# Fitting a minibinder to a SiaC family protein

The target is a SiaC family regulatory phosphoprotein domain-containing protein from Bacteroidota, or possibly one domain of it. Its site is mostly helical and mixes hydrophobic side chains with charged ones.

Target sequence: MMPVLYIEATKDTPRVIFDAEKNQFEITEKSLPEDAVGFFQPIFDWLNQYIDQPNPENTFIFYLDYFSTSTAKQLSKVFFLLEKLSEKAQVKIIWKYQAADLDMYNAGLRYQKMLDVDFEIEKV

Starting binder, 73 residues: MTPEEVREQIEDFERLAARLEELSKTESPEEIKGLVWFIAASFLPQEELDAITADASNEEILRRVRESLEALQ

Predicted structure:
């Protein structure tokens, strides 16, 4: 049984909830961590454990108001793990963006083009 | 970073580089340039990313990423 990964948002770091029992997987708010590698390490650890026995269907929601370039590198690693997960289970990624935020929209488009996983871009 | 983690990063980079090559057959040069910088940002330390000049060719950018990753082995 997977433990719940919950990280409360701060002014500069996102809210994270990965709850396999509820089938809820979300990273939201802002990501400007001073140590992006350290902040994301628990997320990588959780996903590497989850991939051994995942739920049959998984929807991961990413809704970030803003993220730093150091976060972008870590998000790419998250998405690579989700691609690996998609080899064993159904995975959908929903990238949410606010309608006026063209930079966030374009970031989602780049991920969608480069990744081999069901990647949807959703206007909020 | 463990040797296994380095190998996984190299595999991820090479998969994205191959995907980019396929996209280059149908996407505009401007879009491909953006994806090349996206790949660079995904794998390079910030210091190395900042050292790349704005007029660097796609080939040079990808070579720098590959060299940076190979240096970790």
């Amino acid at each position: 049984m997977m433990p719940v990964l919950y990280i409360e948002a701060t002014k500069d770091t996102p809210r994270v909830i990965f709850d396999a029992e509820k089938n809820q997987f979300e990273i939201t708010e802002k990501s400007l961590p001073e140590d992006a590698v350290g902040f994301f390490q628990p997320i990588f650890d959780w996903l590497n454990q989850y991939i051994d026995q995942p739920n049959p269907e998984n929807t991961f929601i990413f809704y970030l108001d803003y993220f730093s370039t150091s976060t972008a590198k870590q998000l790419s690693k998250v998405f690579f793990l989700l691609e690996k997960l998609s080899e064993k289970a159904q995975v959908k990624i929903i990238w949410k963006y606010q309608a006026a935020d063209l930079d966030m929209y374009n970031a989602g488009l780049r991920y969608q083009k480069m990744l081999d996983v069901d990647f949807e871009i959703e206007k909020v | 970073m463990t040797p296994e983690e380095v190998r996984e990063q190299i595999e991820d980079f090479e998969r994205l580089a191959a995907r980019l090559e396929e996209l280059s057959k149908t996407e505009s040069p401007e879009e491909i340039k953006g994806l090349v910088w996206f790949i660079a940002a995904s794998f390079l330390p910030q210091e190395e990313l900042d050292a790349i000049t704005a007029d660097a060719s796609n080939e040079e950018i990808l070579r720098r990423v590959r060299e940076s990753l190979e240096a970790l082995q």

All structures and binding outcomes here are computed predictions, not measurements.

At the start, binder L16, L35, F38, I39 and F43 cover a hydrophobic patch formed by target F80, Y111 and M114. Salt bridges join binder R15 to target E83, and binder E27 and E31 to target K113. Every substitution is in the binder, and each variant is built on and compared with the best design so far.

## Along helices 1 and 2

The first variant combines R19K and L23Y in helix 1, and is predicted to stabilize binding. Binder R19 hydrogen-bonds to the backbone of target K113, whereas K19 bonds to the backbone of M114 and adds a salt bridge with target D116. Y23 takes over the K113 backbone bond, which a leucine side chain cannot make, and lies against target M114 as well as K113. Either substitution could be responsible, and both are carried forward.

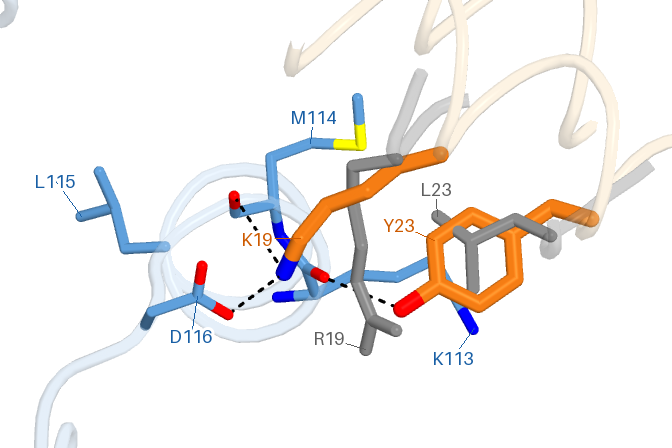
R19K and L23Y beside target K113, M114, L115 and D116, with old side chains in gray, new ones in orange and target residues in blue. These views use one predicted model apiece and draw its polar contacts as dashes; some don't hold up in repeat predictions, and the text doesn't count them.

With G34P in helix 2 and L49F in helix 3, the binder is expected to grip less tightly. P34 rests on target R110, which glycine only grazes, but binder F38 loses its own contact with that arginine. Position 49 has no lasting target contact in either form. Proline tends to distort helices, making it the likelier cause, though it is not tested alone. Neither substitution is kept.

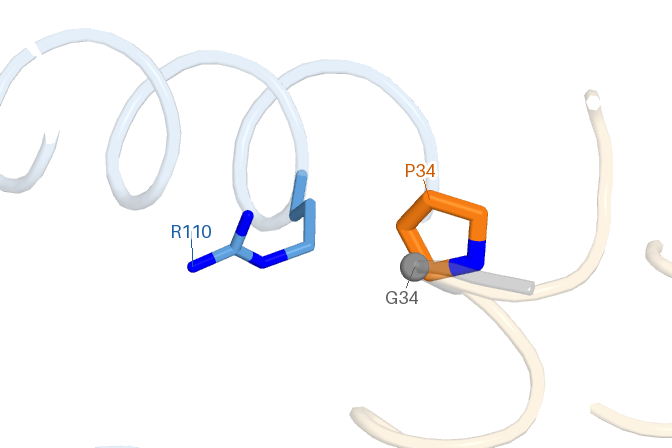
G34P beside target R110.

Due to E8Y in helix 1, the modelled interaction is undermined. Binder E8 forms a salt bridge with target K84, while tyrosine hardly reaches it. The ring seems to offer nothing in exchange for the charge pair, so E8 stays.

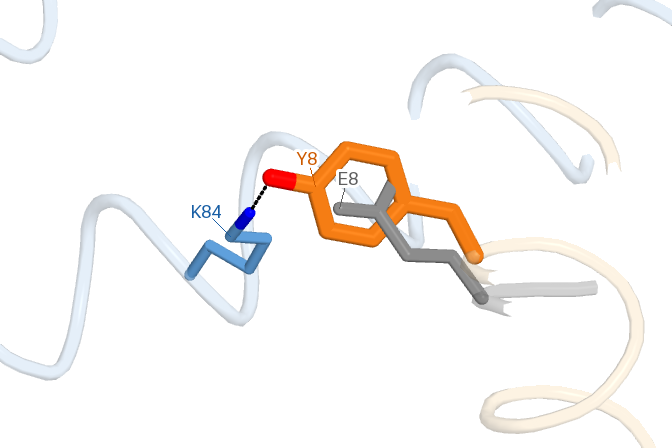
E8Y beside target K84.

The variant with L35E and F43W, both in helix 2, is computed to be strongly detrimental. Binder L35 lies against target R110, K113 and M114; glutamate gains a salt bridge with K113 but leaves R110. W43 still meets target F80 but lacks the backbone hydrogen bond from F43 to target K73. Binder Y23 and I39 also come away from target M114. A carboxylate beside the hydrophobic patch may be costly, or the larger ring may shift the helix. Both are discarded.

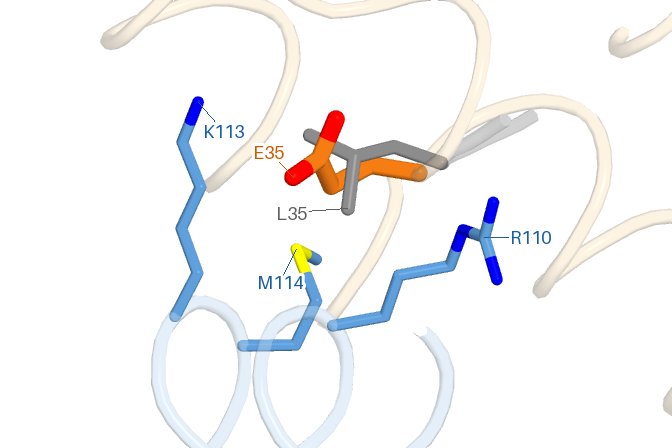
L35E among target R110, K113 and M114.

For A41E in helix 2, the predicted verdict is stabilizing. Alanine only brushes target K73, and glutamate only brushes A72 and K73, so direct contacts do not explain the gain. Longer-range attraction to the lysine is one possibility. E41 joins the best design so far.

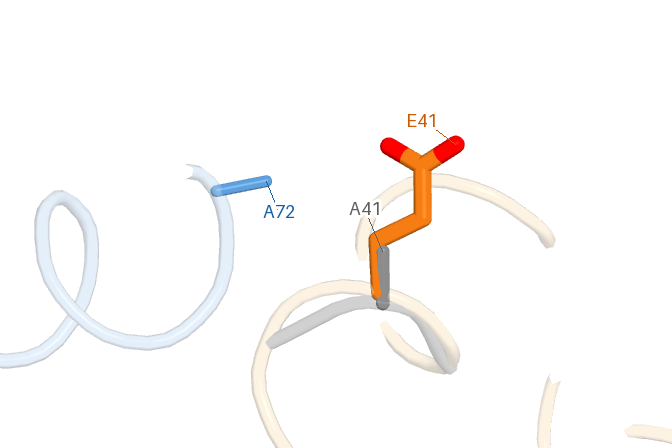
A41E near target A72.

## Around target F80 and M114

The L16I form of the binder is predicted to hold the target far less tightly. Both side chains reach from helix 1 to target F80 and M114, but with isoleucine, binder Y23 loses M114, while K19 gains a bond to the backbone of target L115. These shifts are modest for so large an effect. Isoleucine branches next to the backbone and may seat the helix less well among these neighbors. L16 stays.

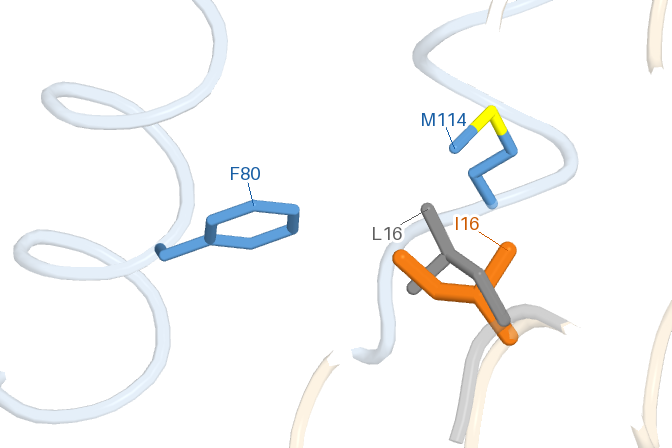
L16I with target F80 and M114.

With D12N in helix 1, the modelled interaction is reinforced. Both residues lie against target F80, so the contacts give no reason. Asparagine has nearly the shape of aspartate without its charge, and is plausibly easier to shield from water beside an aromatic ring. N12 is carried forward.

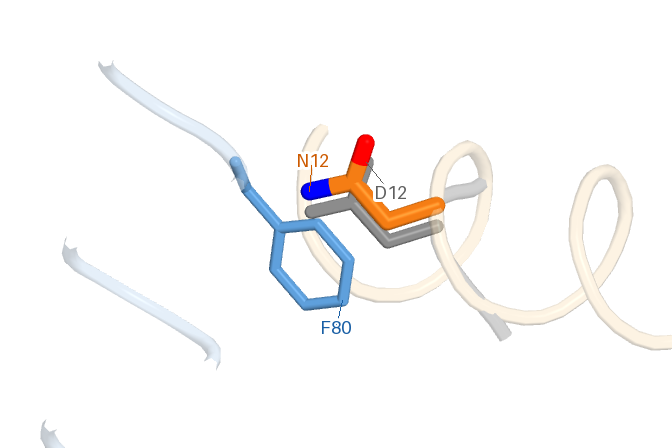
D12N beside target F80.

The L35I variant is judged detrimental in the prediction. Leucine spans target R110, K113 and M114, but isoleucine holds only M114. Binder K19 also loses its hydrogen bond to the M114 backbone, and binder E27 and I39 lose packing against target K113 and M114, respectively. Shape appears to matter here beyond hydrophobicity, and L35 is retained.

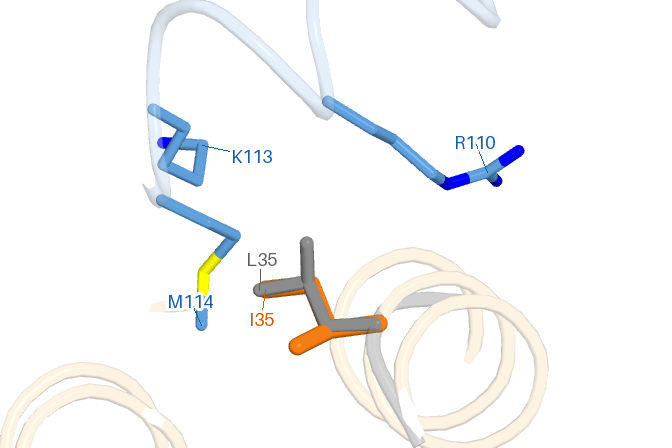
L35I among target R110, K113 and M114.

L16I returns, now alongside N12, and is predicted to be strongly destabilizing. Isoleucine again meets target F80 and M114, yet binder K19 loses its bond to the target backbone, Y23 leaves M114 and E27 no longer lies against K113. This suggests a local misfit passed along helix 1. Leucine is kept.

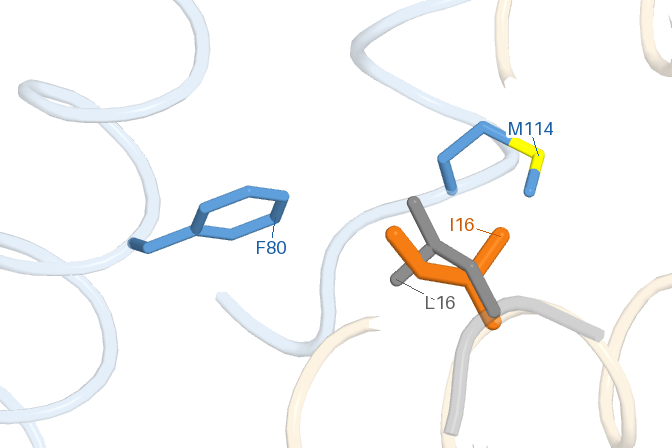
L16I next to target F80 and M114.

## The hydrophobic patch and its polar rim

With E27L in the loop after helix 1 and S42W in helix 2, the binder is expected to grip about as tightly as before. L27 still touches target K113 but cannot form the salt bridge. W42 trades serine's hydrogen bond to target S76 for packing against S76, F80 and Y111, while binder L35 loses target K113 and binder F38 loses M114. Gains and losses may cancel, and neither substitution is adopted from this variant.

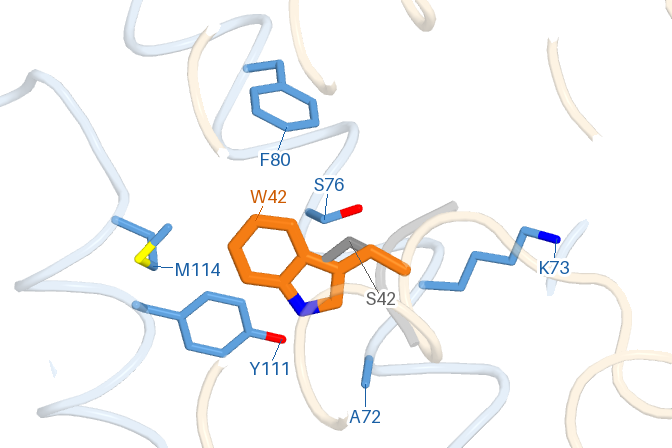
S42W with target S76, F80, Y111 and M114 among its neighbors.

Due to Q9L in helix 1 together with E41A, the predicted interaction is weakened. Binder Q9 skims target K77 and F80, while L9 makes no consistent contact. Position 41 only grazes target A72 and K73 in either form. Undoing the earlier A41E gain could explain the result, though Q9L may contribute. Q9 and E41 remain.

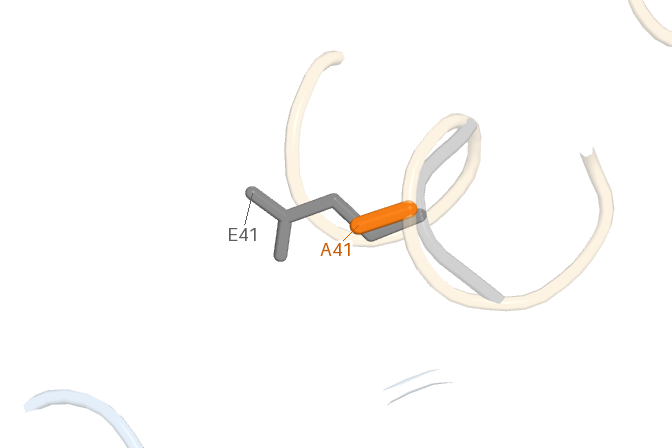
E41A, with no target residue close enough to be drawn.

The computed verdict on Y23N is detrimental. Tyrosine lies across target K113 and M114 and hydrogen-bonds to the K113 backbone, whereas asparagine scarcely reaches either. Binder R15 also loses a salt bridge with target D116, and K19 its bond to the target backbone. A polar group apparently needs sufficient reach here, so Y23 stays.

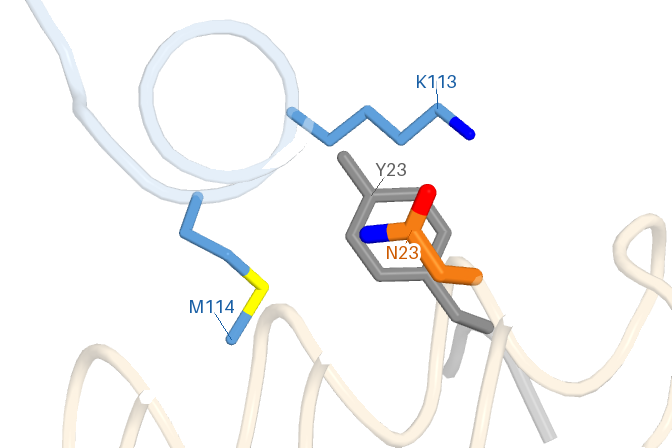
Y23N beside target K113 and M114.

## The surface around target R110 and Y111

F38Y in helix 2 is predicted to destabilize binding. The ring keeps target Y111 and M114 but loses R110, and binder Q46 loses a hydrogen bond to target T69. The added hydroxyl gains no bond to the target and may nudge the helix out of position. The variant is dropped.

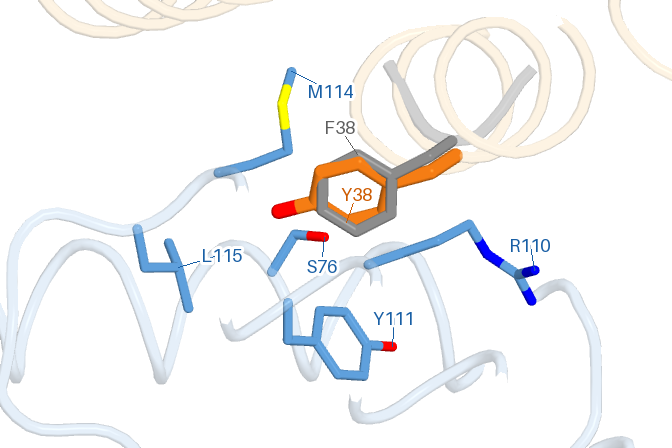
F38Y among target S76, R110, Y111, M114 and L115.

The form carrying L16I and S42W grips about as tightly, in the model, as the best design so far. I16 keeps target F80 and M114, with the same losses at binder K19 and E27 as before. W42 spreads over target S76, F80, Y111 and M114, while binder F38 again leaves M114. Since L16I alone is so costly in this background, tryptophan appears to compensate for it. The pair is not adopted.

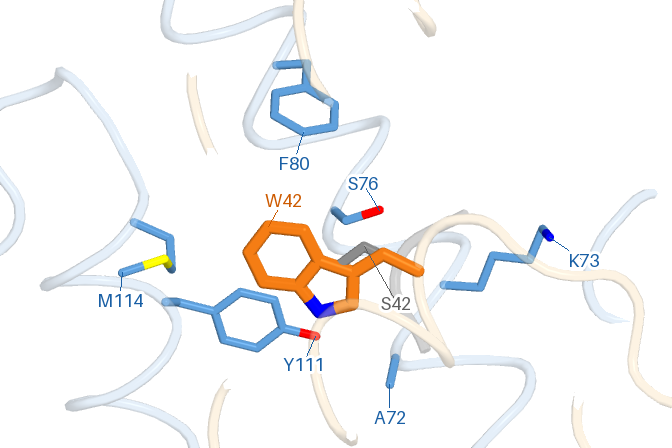
S42W near target A72, K73, S76, F80, Y111 and M114.

With F38T and S42W together, the predicted interaction is reinforced. T38 hydrogen-bonds to target R110 and still meets Y111 and M114. W42 now covers target S76, F79, F80, Y111, M114 and L115. Binder E41 settles against target T69 and A72 and makes a backbone hydrogen bond to K73, as binder F43 loses its own. The smaller residue at 38 may make room for the tryptophan, though neither substitution is tested alone. Both are carried forward.

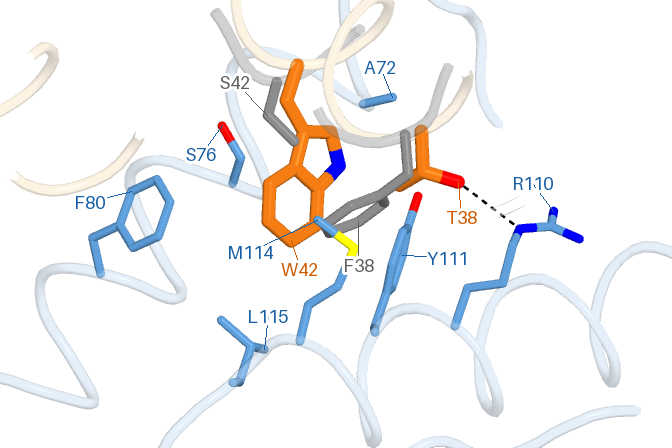
F38T and S42W with target S76, F80, R110, Y111, M114 and L115.

L35K is computed to be inconsequential. Lysine spans target R110, K113 and M114 as leucine does, probably using its long hydrocarbon stem. Binder K19, E27 and I39 lose the same contacts as with L35I, which hints that isoleucine's problem is its own reach, although the backgrounds differ. L35 stays.

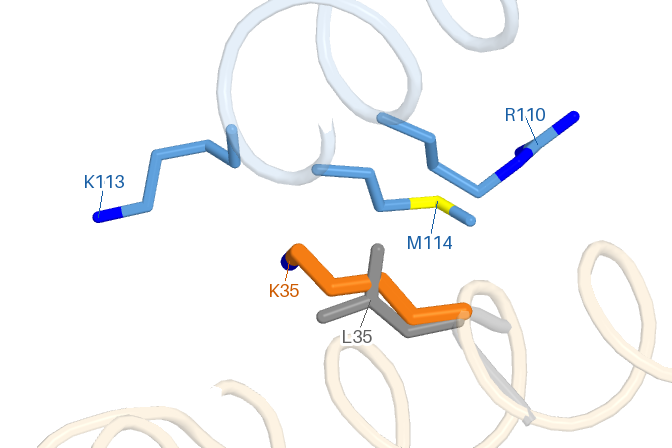
L35K among target R110, K113 and M114.

## The whole interface

The best design overall carries D12N, R19K, L23Y, F38T, A41E and S42W. It is predicted to bind far better than the start, and its interface is modelled with confidence.

Final sequence: MTPEEVREQIENFERLAAKLEEYSKTESPEEIKGLVWTIAEWFLPQEELDAITADASNEEILRRVRESLEALQ

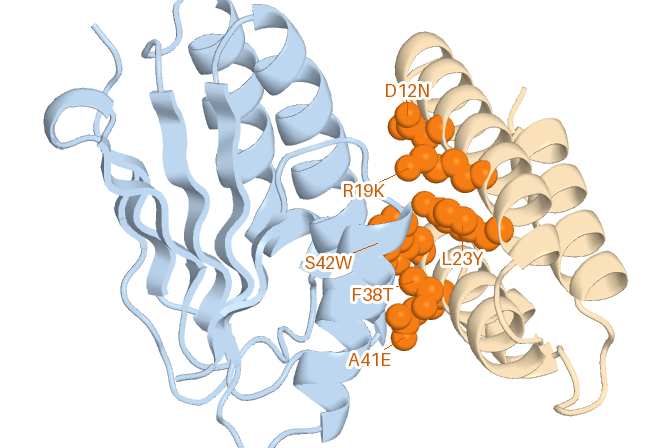
The final complex, with the target in pale blue, the binder in pale orange and side chains that differ from the start as orange spheres.

The predictions favor a binder that covers target F80, Y111 and M114 closely. That means tryptophan at 42 paired with threonine at 38, leucine at 16, and a side chain at 35 that spans target R110, K113 and M114, as leucine and lysine do. Beside target F80, neutral asparagine at 12 is preferred to aspartate.

Around the rim, they favor binder E8 opposite target K84, E41 near target K73, and K19 with Y23 to engage target D116 and the backbone of K113 and M114.

They argue against isoleucine at 16 or 35, tyrosine at 8 or 38, and a short polar residue such as asparagine at 23. The pairs G34P with L49F, L35E with F43W, and Q9L with E41A are also disfavored, although the blame within each remains uncertain.